User: What surface of the target does the binder cover? The target is a cupin domain-containing protein from Micrococcales, annotated as an (S)-ureidoglycine aminohydrolase.

Target sequence: MNQQHHVAALRPLERDLGERSPKPTAVTDGMLEASDSLWGRAGLDVGYWECTPGRFTATRDGYTEICQILSGRVSIEVEGEAPVTLEAGDTLVMPSGWRGVWTVHETVRKLYVIVDDAPAP

Starting binder, a 63-residue minibinder: MSEAERRARRLVSLLRHNGEPNAEEFLENFLEAIGIDPDDITDEDYEEIIDLVQEEFRKKGFQ

The predicted pose of the binder on its target:
């Protein structure tokens, strides 16, 4: 019961995110991803994610993600929107209901915050 | 945070990053069905669970 403790993660680009595994939503063969939680509670998760080059489809249904690219380079395609390319320092918000395609040009690592939607009654 | 709890959070995060709308419930139900206690997930369990989850996602037609 230490609600006043903080969590600090230093040198996020040197952090070991654990074993990489094949990405199920990849359309490119051989894409690998890994994720490691820094801190969380019910309905809220903060951590790091990484993925090797290629293309994959992505959805966020039932939760919203706020993320900042820490390294690498990715392009985001959403139907009806102009594509955007993100690099270190850039922020992406994918609200609940979001759908799109990621193209990873250089192995990407991001800080993410995922917030669940309110539970259905 | 225990190593088993960290493994469980990694699994939930991966499910969410692959579009599962109910990742925590999905994982709870999945672990119960295969007889794994979320408080005792080993490295070997984690790797096996990853393979099984990827198979479930193929059935959903994400790929």
């Amino acid at each position: 019961m230490n609600q006043q403790h903080h969590v600090a993660a230093l040198r996020p680009l040197e952090r070991d995110l654990g074993e990489r595994s094949p990405k199920p939503t990849a359309v490119t063969d051989g894409m690998l991803e890994a994720s490691d939680s820094l801190w969380g509670r019910a309905g809220l998760d903060v951590g790091y994610w990484e993925c090797t080059p290629g293309r994959f489809t992505a959805t966020r249904d039932g939760y919203t993600e706020i993320c900042q690219i820490l390294s690498g380079r990715v392009s985001i395609e959403v139907e009806g929107e102009a594509p955007v390319t993100l690099e270190a320092g850039d922020t992406l918000v994918m609200p609940s209901g979001w759908r799109g395609v990621w193209t990873v040009h250089e192995t990407v690592r991001k800080l993410y915050v995922i917030v669940d939607d309110a539970p259905a009654p | 945070m225990s190593e088993a709890e960290r493994r469980a959070r990694r699994l939930v995060s991966l499910l969410r990053h692959n579009g599962e709308p109910n990742a925590e419930e999905f994982l709870e139900n999945f672990l119960e069905a295969i007889g794994i206690d979320p408080d005792d997930i080993t490295d070997e369990d984690y790797e096996e669970i990853i393979d099984l989850v990827q198979e479930e996602f193929r059935k959903k037609g994400f790929q």

Expert: It covers a face of beta strands and the loops beside them. The target offers a strand running from Glu33 through Ser37, the aromatic side chains Trp49, Tyr63 and Tyr112 among charged neighbors, and a loop containing Pro22, Lys23 and Pro24. The binder has three helices and makes most of its contacts through the first. All structures and binding outcomes here are predictions, with no measured affinities behind them. Each variant is compared with the incumbent, the best design so far.

User: What happens with asparagine in place of the binder's Lys59?

Expert: Predicted affinity is much lower. Lys59 sits in the loop after helix 3, with no lasting hold on the target, yet the variant cannot be placed reliably. The contacts don't explain this.

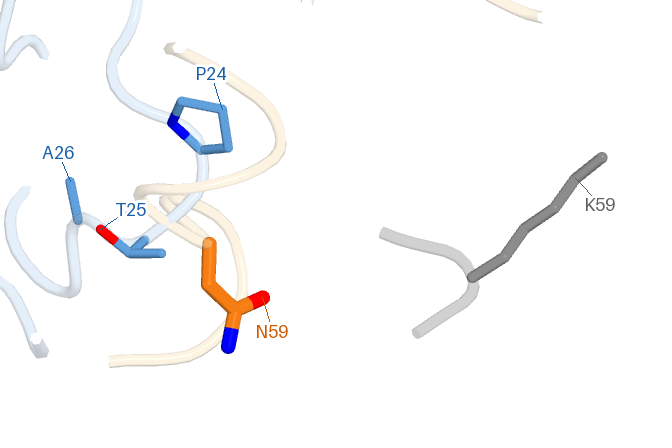
Asparagine in place of Lys59 is overlaid on the earlier pose near target Pro24, Thr25 and Ala26, with the old side chain gray, the new one orange and target residues blue. The close-ups each come from a single predicted structure, whose polar contacts are dashed; the text counts only contacts that most of the models share.

User: And glutamate in place of the binder's Pro21?

Expert: The calculation disfavors it. Both residues rest against target Asp61 from the loop after helix 1. Glutamate may loosen a turn that proline stiffens, and it brings a negative charge toward an acidic residue.

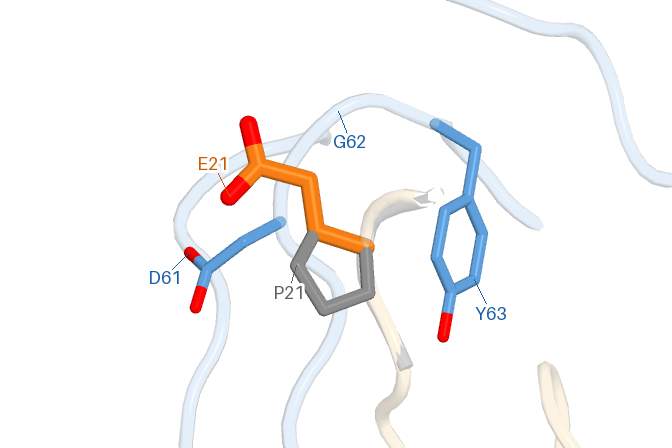
Glutamate in place of Pro21 is shown with target Asp61, Gly62 and Tyr63.

User: What about tryptophan in place of Val12, glutamine in place of His17 and proline in place of Gly61, together in the binder?

Expert: Predicted affinity is lower. In helix 1, His17 lies against target Trp49, Lys110 and Tyr112, hydrogen bonding to Lys110 and, through its backbone, to Lys23. Binder Val12 and Gly61 make no regular contact. The variant's position is uncertain, and no single replacement can be blamed.

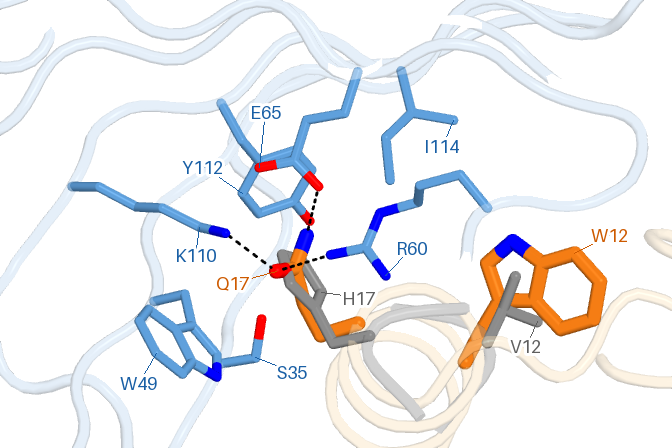
Glutamine in place of His17 and tryptophan in place of Val12 appear with target Trp49, Lys110 and Tyr112.

User: How does tryptophan in place of the binder's Phe62 fare?

Expert: It is strongly disfavored by the calculation. Phe62, in the binder's tail, leans on target Thr25, whereas the variant finds no dependable binding position. The larger ring may not fit there.

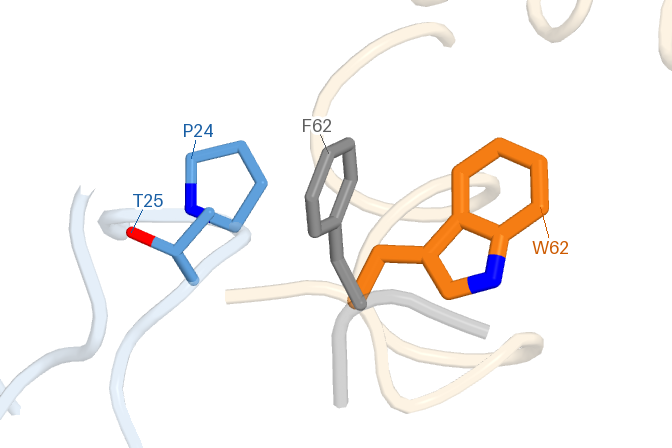
Tryptophan in place of Phe62 is overlaid on the earlier pose beside target Pro24 and Thr25.

User: And tryptophan in place of the binder's Glu20?

Expert: Predicted affinity falls sharply. Glu20, in the loop after helix 1, only grazes target Tyr63, and with tryptophan no clear arrangement emerges. So faint a contact explains little, though a bulky ring could disturb the turn.

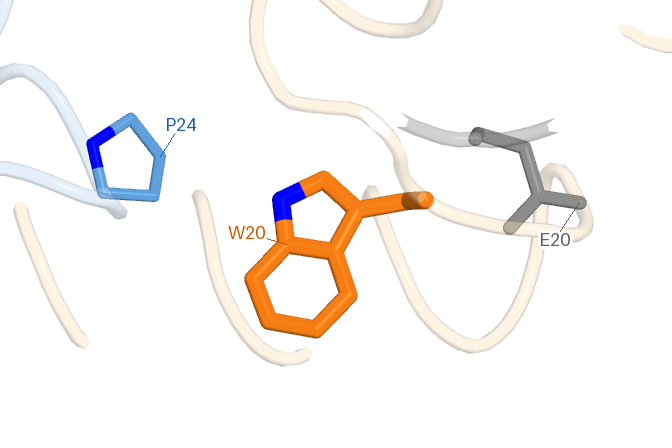
Tryptophan in place of Glu20 is drawn with target Pro24.

User: What does arginine in place of the binder's Glu24 do?

Expert: The calculation disfavors it heavily. Glu24, in helix 2, sits near the like charge of target Asp116, so reversing the charge might seem helpful. Yet the variant has no trustworthy placement, and the contacts leave the reason open.

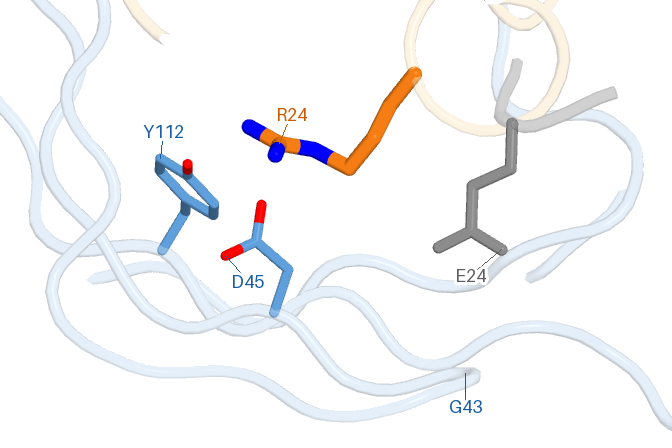
Arginine in place of Glu24 is overlaid on the earlier pose near target Gly43, Asp45 and Tyr112.

User: Suppose the binder takes glutamine in place of His17, valine in place of Phe26 and proline in place of Gly61?

Expert: Predicted affinity is higher, and this variant becomes the incumbent. Gln17 keeps histidine's contacts with target Trp49 and Tyr112 and the hydrogen bond to Lys110. It gives up the backbone bond to Lys23 but adds bonds to Arg60 and Glu65, as suits an amide that both donates and accepts. Binder Val26, in helix 2, meets target Pro24, where Phe26 has no stable contact. Pro61 stays clear of the target.

The whole binder also shifts. Its Arg6 loses a salt bridge to target Asp36, its Arg9 trades a bond to the target backbone at Gly40 for one at Ser37, and its Arg10 gains one at Asp16. The credit belongs to the three replacements jointly.

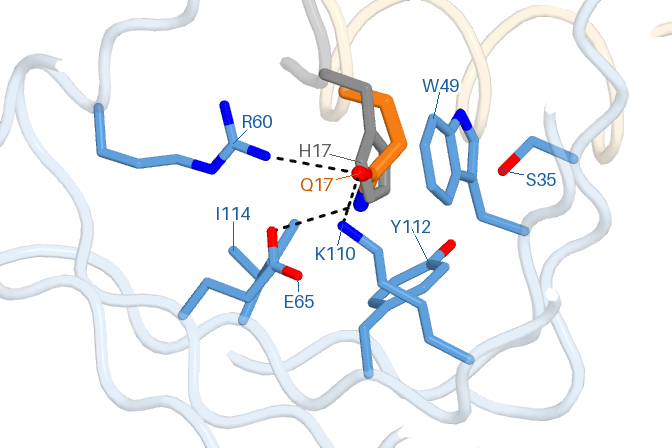
Glutamine in place of His17 is shown among target Trp49, Arg60, Glu65, Lys110 and Tyr112.

User: On that incumbent, what about tyrosine in place of the binder's Asn22?

Expert: Predicted affinity is far lower. Asn22, just before helix 2, touches target Pro24, and tyrosine loses that contact. A few new contacts appear elsewhere, but binder Arg9 and Arg10 lose their bonds to the target backbone, suggesting that the large ring upsets how the binder sits.

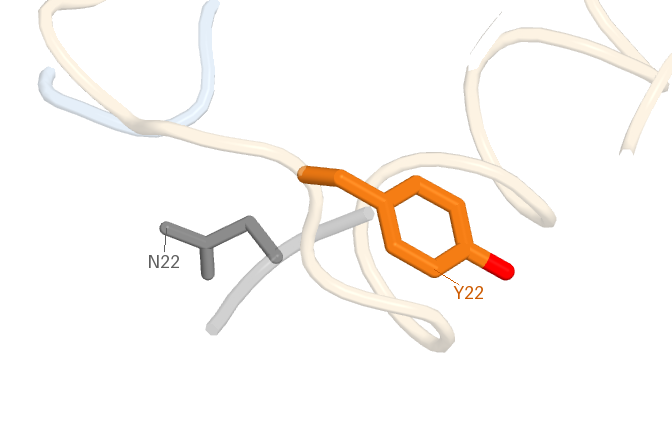
Tyrosine in place of Asn22 is shown with the old binder overlaid on the new pose and no target residue near enough to draw.

User: And glutamine in place of the binder's Ser13?

Expert: That is strongly disfavored by the calculation. Ser13 nestles from helix 1 against target Ser35, Asp36 and Ser37, hydrogen bonding to Ser35, Tyr112 and the Asp36 backbone. The variant lacks a convincing pose, probably because glutamine is too long for so close an approach.

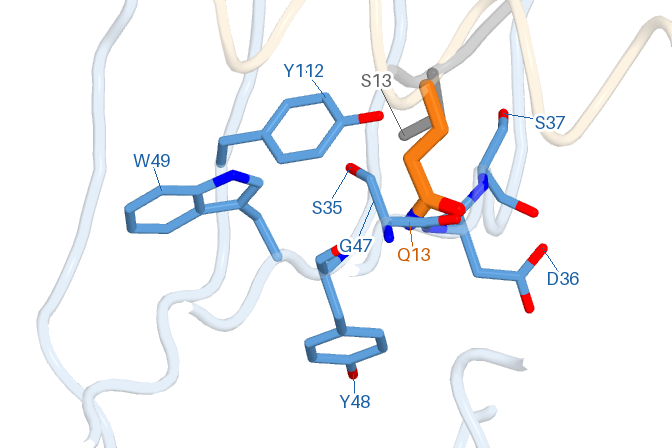
Glutamine in place of Ser13 is overlaid on the earlier pose by target Ser35, Asp36, Ser37 and Tyr112.

User: What comes of glutamate in place of the binder's Pro61?

Expert: Predicted affinity drops steeply. Pro61 has no persistent target contact, but with glutamate the binder's position becomes uncertain. Proline may help by shaping the tail, though the contacts cannot show that.

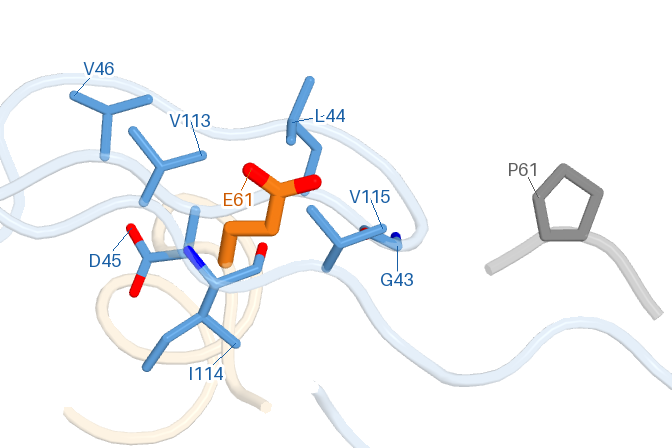
Glutamate in place of Pro61 is overlaid on the earlier pose near target Gly43, Asp45 and Ile114.

User: What if the binder has threonine in place of Arg9, threonine in place of Phe30 and isoleucine in place of Lys60?

Expert: The calculation strongly disfavors the set. Binder Arg9, in helix 1, forms a salt bridge with target Asp36 and bonds to the Ser37 backbone. Binder Phe30 skims target Ser21, and binder Lys60 rests on target Ala42. No reliable complex results. Losing the salt bridge could contribute, but the effects cannot be separated.

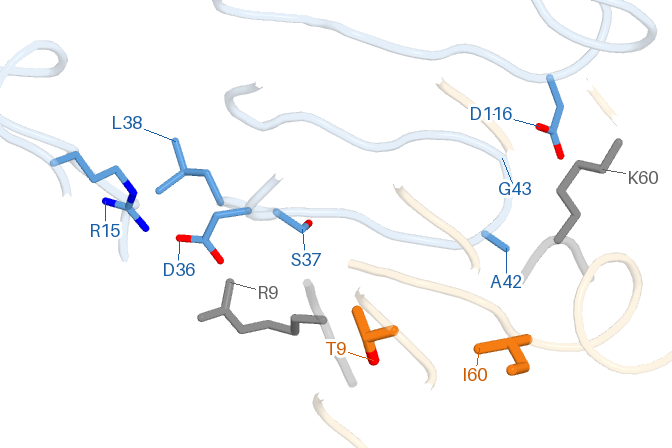
Threonine in place of Arg9 and isoleucine in place of Lys60 appear with target Asp36, Ser37 and Ala42.

User: And histidine in place of Arg9, threonine in place of Ser13 and alanine in place of Asn29 in the binder?

Expert: Predicted affinity is much lower, and the pose is unresolved. Histidine lacks arginine's reach and dependable charge for target Asp36, and threonine adds a methyl group in serine's tight spot. Alanine cannot make the hydrogen bond from Asn29, in helix 2, to the backbone of target Pro22. Any of these could matter.

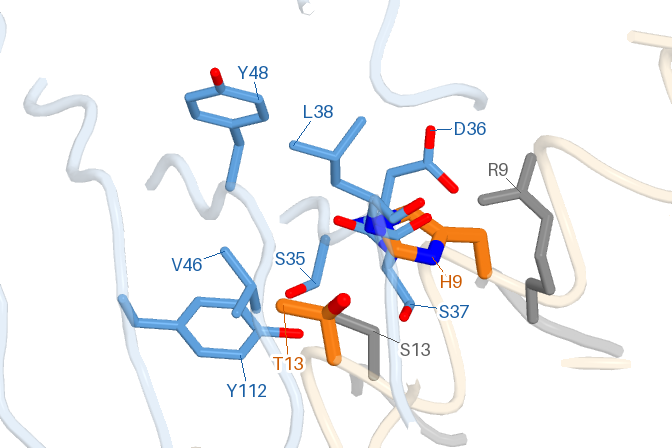
Threonine in place of Ser13 and histidine in place of Arg9 are overlaid on the earlier pose by target Ser35, Asp36 and Tyr112.

User: How about methionine in place of the binder's Gln17?

Expert: Predicted affinity is essentially unchanged, and the incumbent keeps glutamine. Methionine gives up the hydrogen bonds to target Arg60, Glu65 and Lys110, but still lies against Trp49 and Tyr112 and also reaches Ile114. Added nonpolar contact seems to make up for the lost bonds.

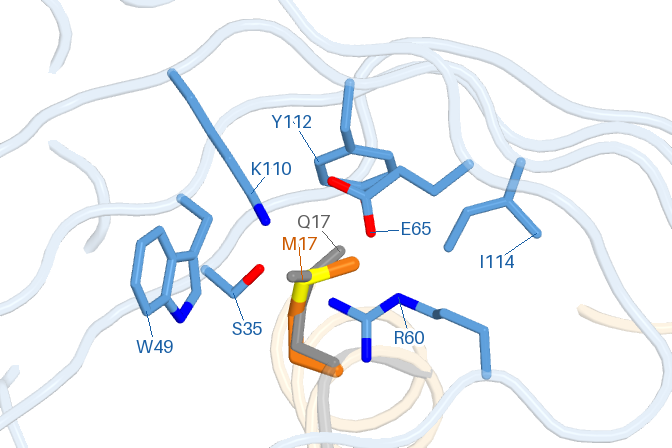
Methionine in place of Gln17 is shown among target Trp49, Tyr112 and Ile114.

User: What does tryptophan in place of the binder's Val12 do by itself?

Expert: It is favored by the calculation and joins the incumbent. Valine has no regular target contact, while tryptophan extends from helix 1 to brush target Ser37 and Asp45. Binder Arg9 loses its bond to the Ser37 backbone but also moves away from the like charge of target Arg15. The ring may cover the interface's edge, though such light contacts explain the gain only partly.

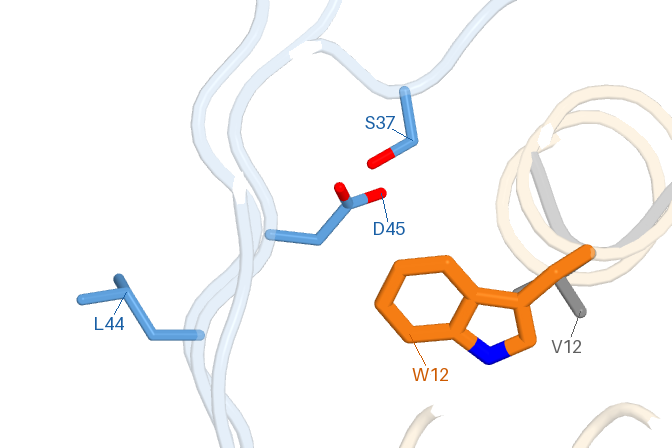
Tryptophan in place of Val12 is drawn with target Ser37, Leu44 and Asp45.

User: What about valine in place of Trp12, histidine in place of Gln17 and lysine in place of Arg58 in the binder?

Expert: Predicted affinity is far lower. Val12 loses tryptophan's light contacts, and Lys58 loses arginine's faint touch on target Ala42. His17 recovers its original contacts but lacks the bonds to target Arg60 and Glu65. Binder Arg10 and Ser13 each lose a bond to the target backbone too. This fits a preference for Trp12 and Gln17 without isolating either.

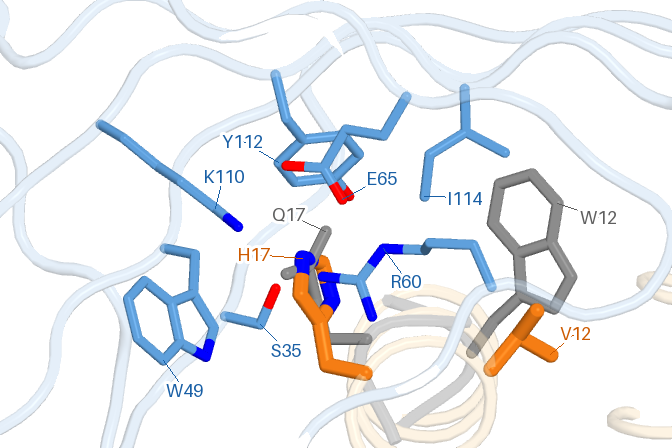
Histidine in place of Gln17 and valine in place of Trp12 appear with target Trp49, Arg60, Glu65 and Lys110.

User: And glutamate in place of the binder's Gln17?

Expert: The calculation disfavors it by a wide margin. Glutamate keeps the contact with target Trp49 and forms salt bridges with Arg60 and Lys110, but it faces the like charge of Glu65, to which glutamine bonds. Binder Ser13 also loses its bond to the target's Asp36 backbone. Repulsion and the cost of burying a charge probably outweigh the bridges.

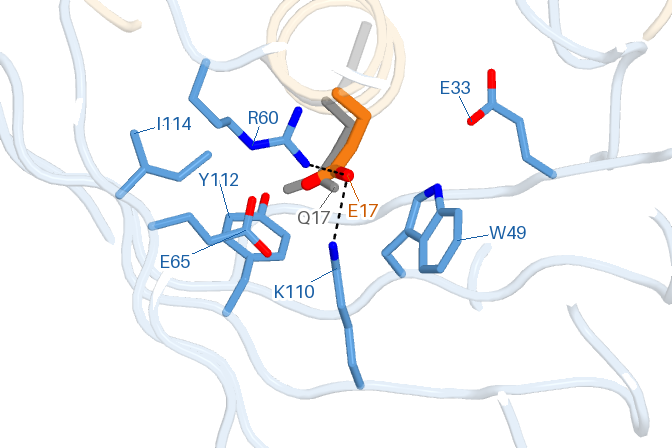
Glutamate in place of Gln17 is shown among target Trp49, Arg60, Glu65 and Lys110.

User: Suppose the binder takes tyrosine in place of Arg9, tryptophan in place of Glu25 and isoleucine in place of Pro61?

Expert: Predicted affinity is much lower. In this incumbent, binder Arg9 only skims the target from Asp36 to Trp39, binder Glu25 rests on target Pro24, and binder Pro61 grazes target Gly40. The variant cannot be positioned with confidence, and which replacement is responsible is unclear.

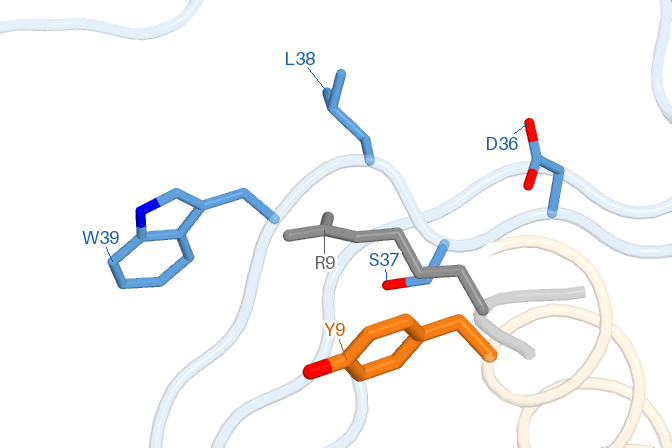
Tyrosine in place of Arg9 is drawn with target Asp36, Ser37, Leu38 and Trp39.

User: What about asparagine in place of the binder's Gln17?

Expert: It is heavily disfavored by the calculation, and no settled pose emerges. Asparagine has the same amide on a chain one carbon shorter, so it may fall short of target Trp49, Arg60, Glu65 and Lys110. Since methionine is tolerated and glutamate is not, this position seems to need both reach and neutrality.

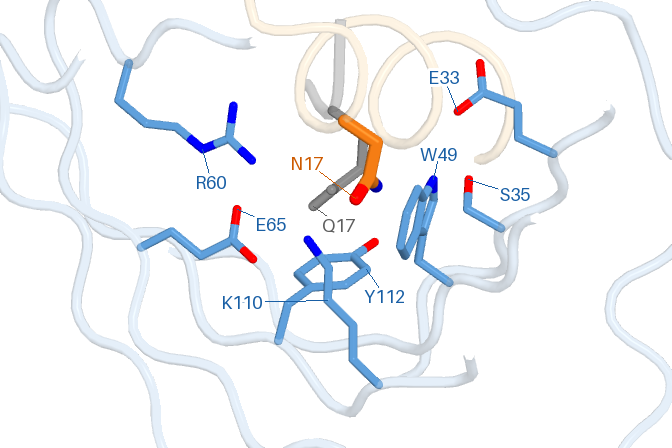
Asparagine in place of Gln17 is shown among target Trp49, Arg60, Glu65 and Lys110.

User: And asparagine in place of the binder's Lys59, on the present incumbent?

Expert: Predicted affinity is higher, so the replacement is kept. Asn59 lightly touches target Ala42, where lysine has no steady contact. Binder Arg9 regains its bond to the target's Ser37 backbone, and binder Gln63 meets target Val7. The same replacement is strongly disfavored in the starting design, so its effect evidently depends on the surrounding sequence, perhaps through how the tail lies.

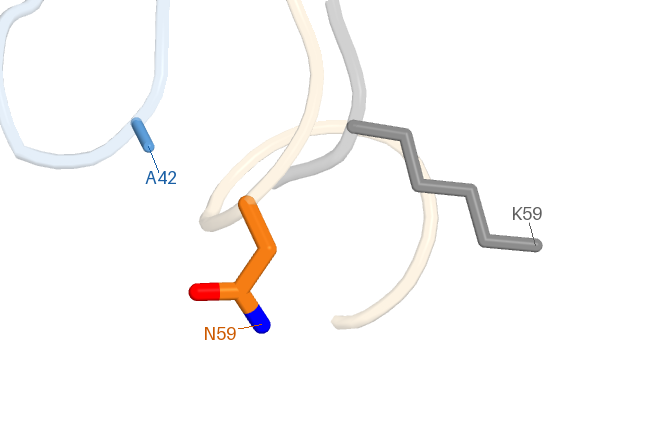
Asparagine in place of Lys59 is drawn with target Ala42.

User: Which design is best overall?

Expert: That last variant, whose predicted affinity is far higher than the starting design's and whose interface is modelled with confidence. It carries forward Trp12, Gln17, Val26, Asn59 and Pro61.

Final sequence: MSEAERRARRLWSLLRQNGEPNAEEVLENFLEAIGIDPDDITDEDYEEIIDLVQEEFRNKPFQ

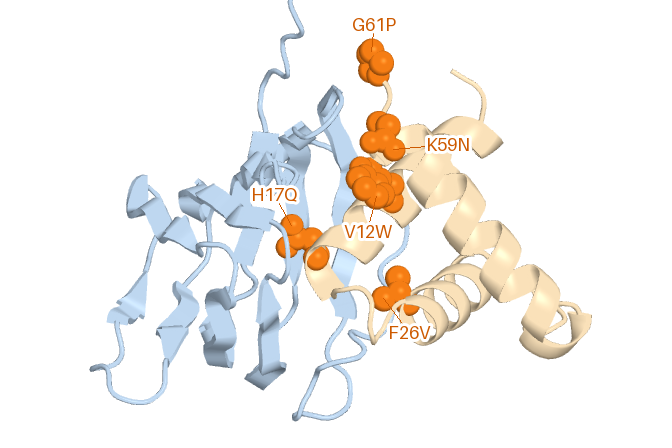
The whole final complex shows the target in pale blue, the binder in pale orange and the side chains that differ from the start as orange spheres.

User: So what does this target want from a binder?

Expert: The predictions favor a helix lying closely along the target's strands. Binder Arg9 and Arg10 supply long, positive side chains for target Asp36, and binder Arg16 does so for target Asp116. Position 13 suits a small serine bonding to target Ser35 and Tyr112. Binder Leu14 covers the target from Glu33 to Ser35, and binder Asn18 bonds to target Lys23 and Glu33. Position 17 suits a long, neutral side chain, glutamine or methionine, against target Trp49 and Tyr112, and position 12 favors tryptophan over valine.

Around that helix, binder Glu25, Val26 and Asn29 meet the target's loop at Pro22 and Pro24. The tail, with Asn59 and Pro61, lays binder Phe62 against target Ser37, Trp39 and Gly40.

The predictions argue against a longer side chain at binder position 13, a shorter or acidic one at 17, and glutamate at 21 or 61. In the designs where they appear, large rings at 20 and 22, arginine at 24 and tryptophan at 62 are also disfavored. Those verdicts may change with the rest of the sequence, as position 59 shows.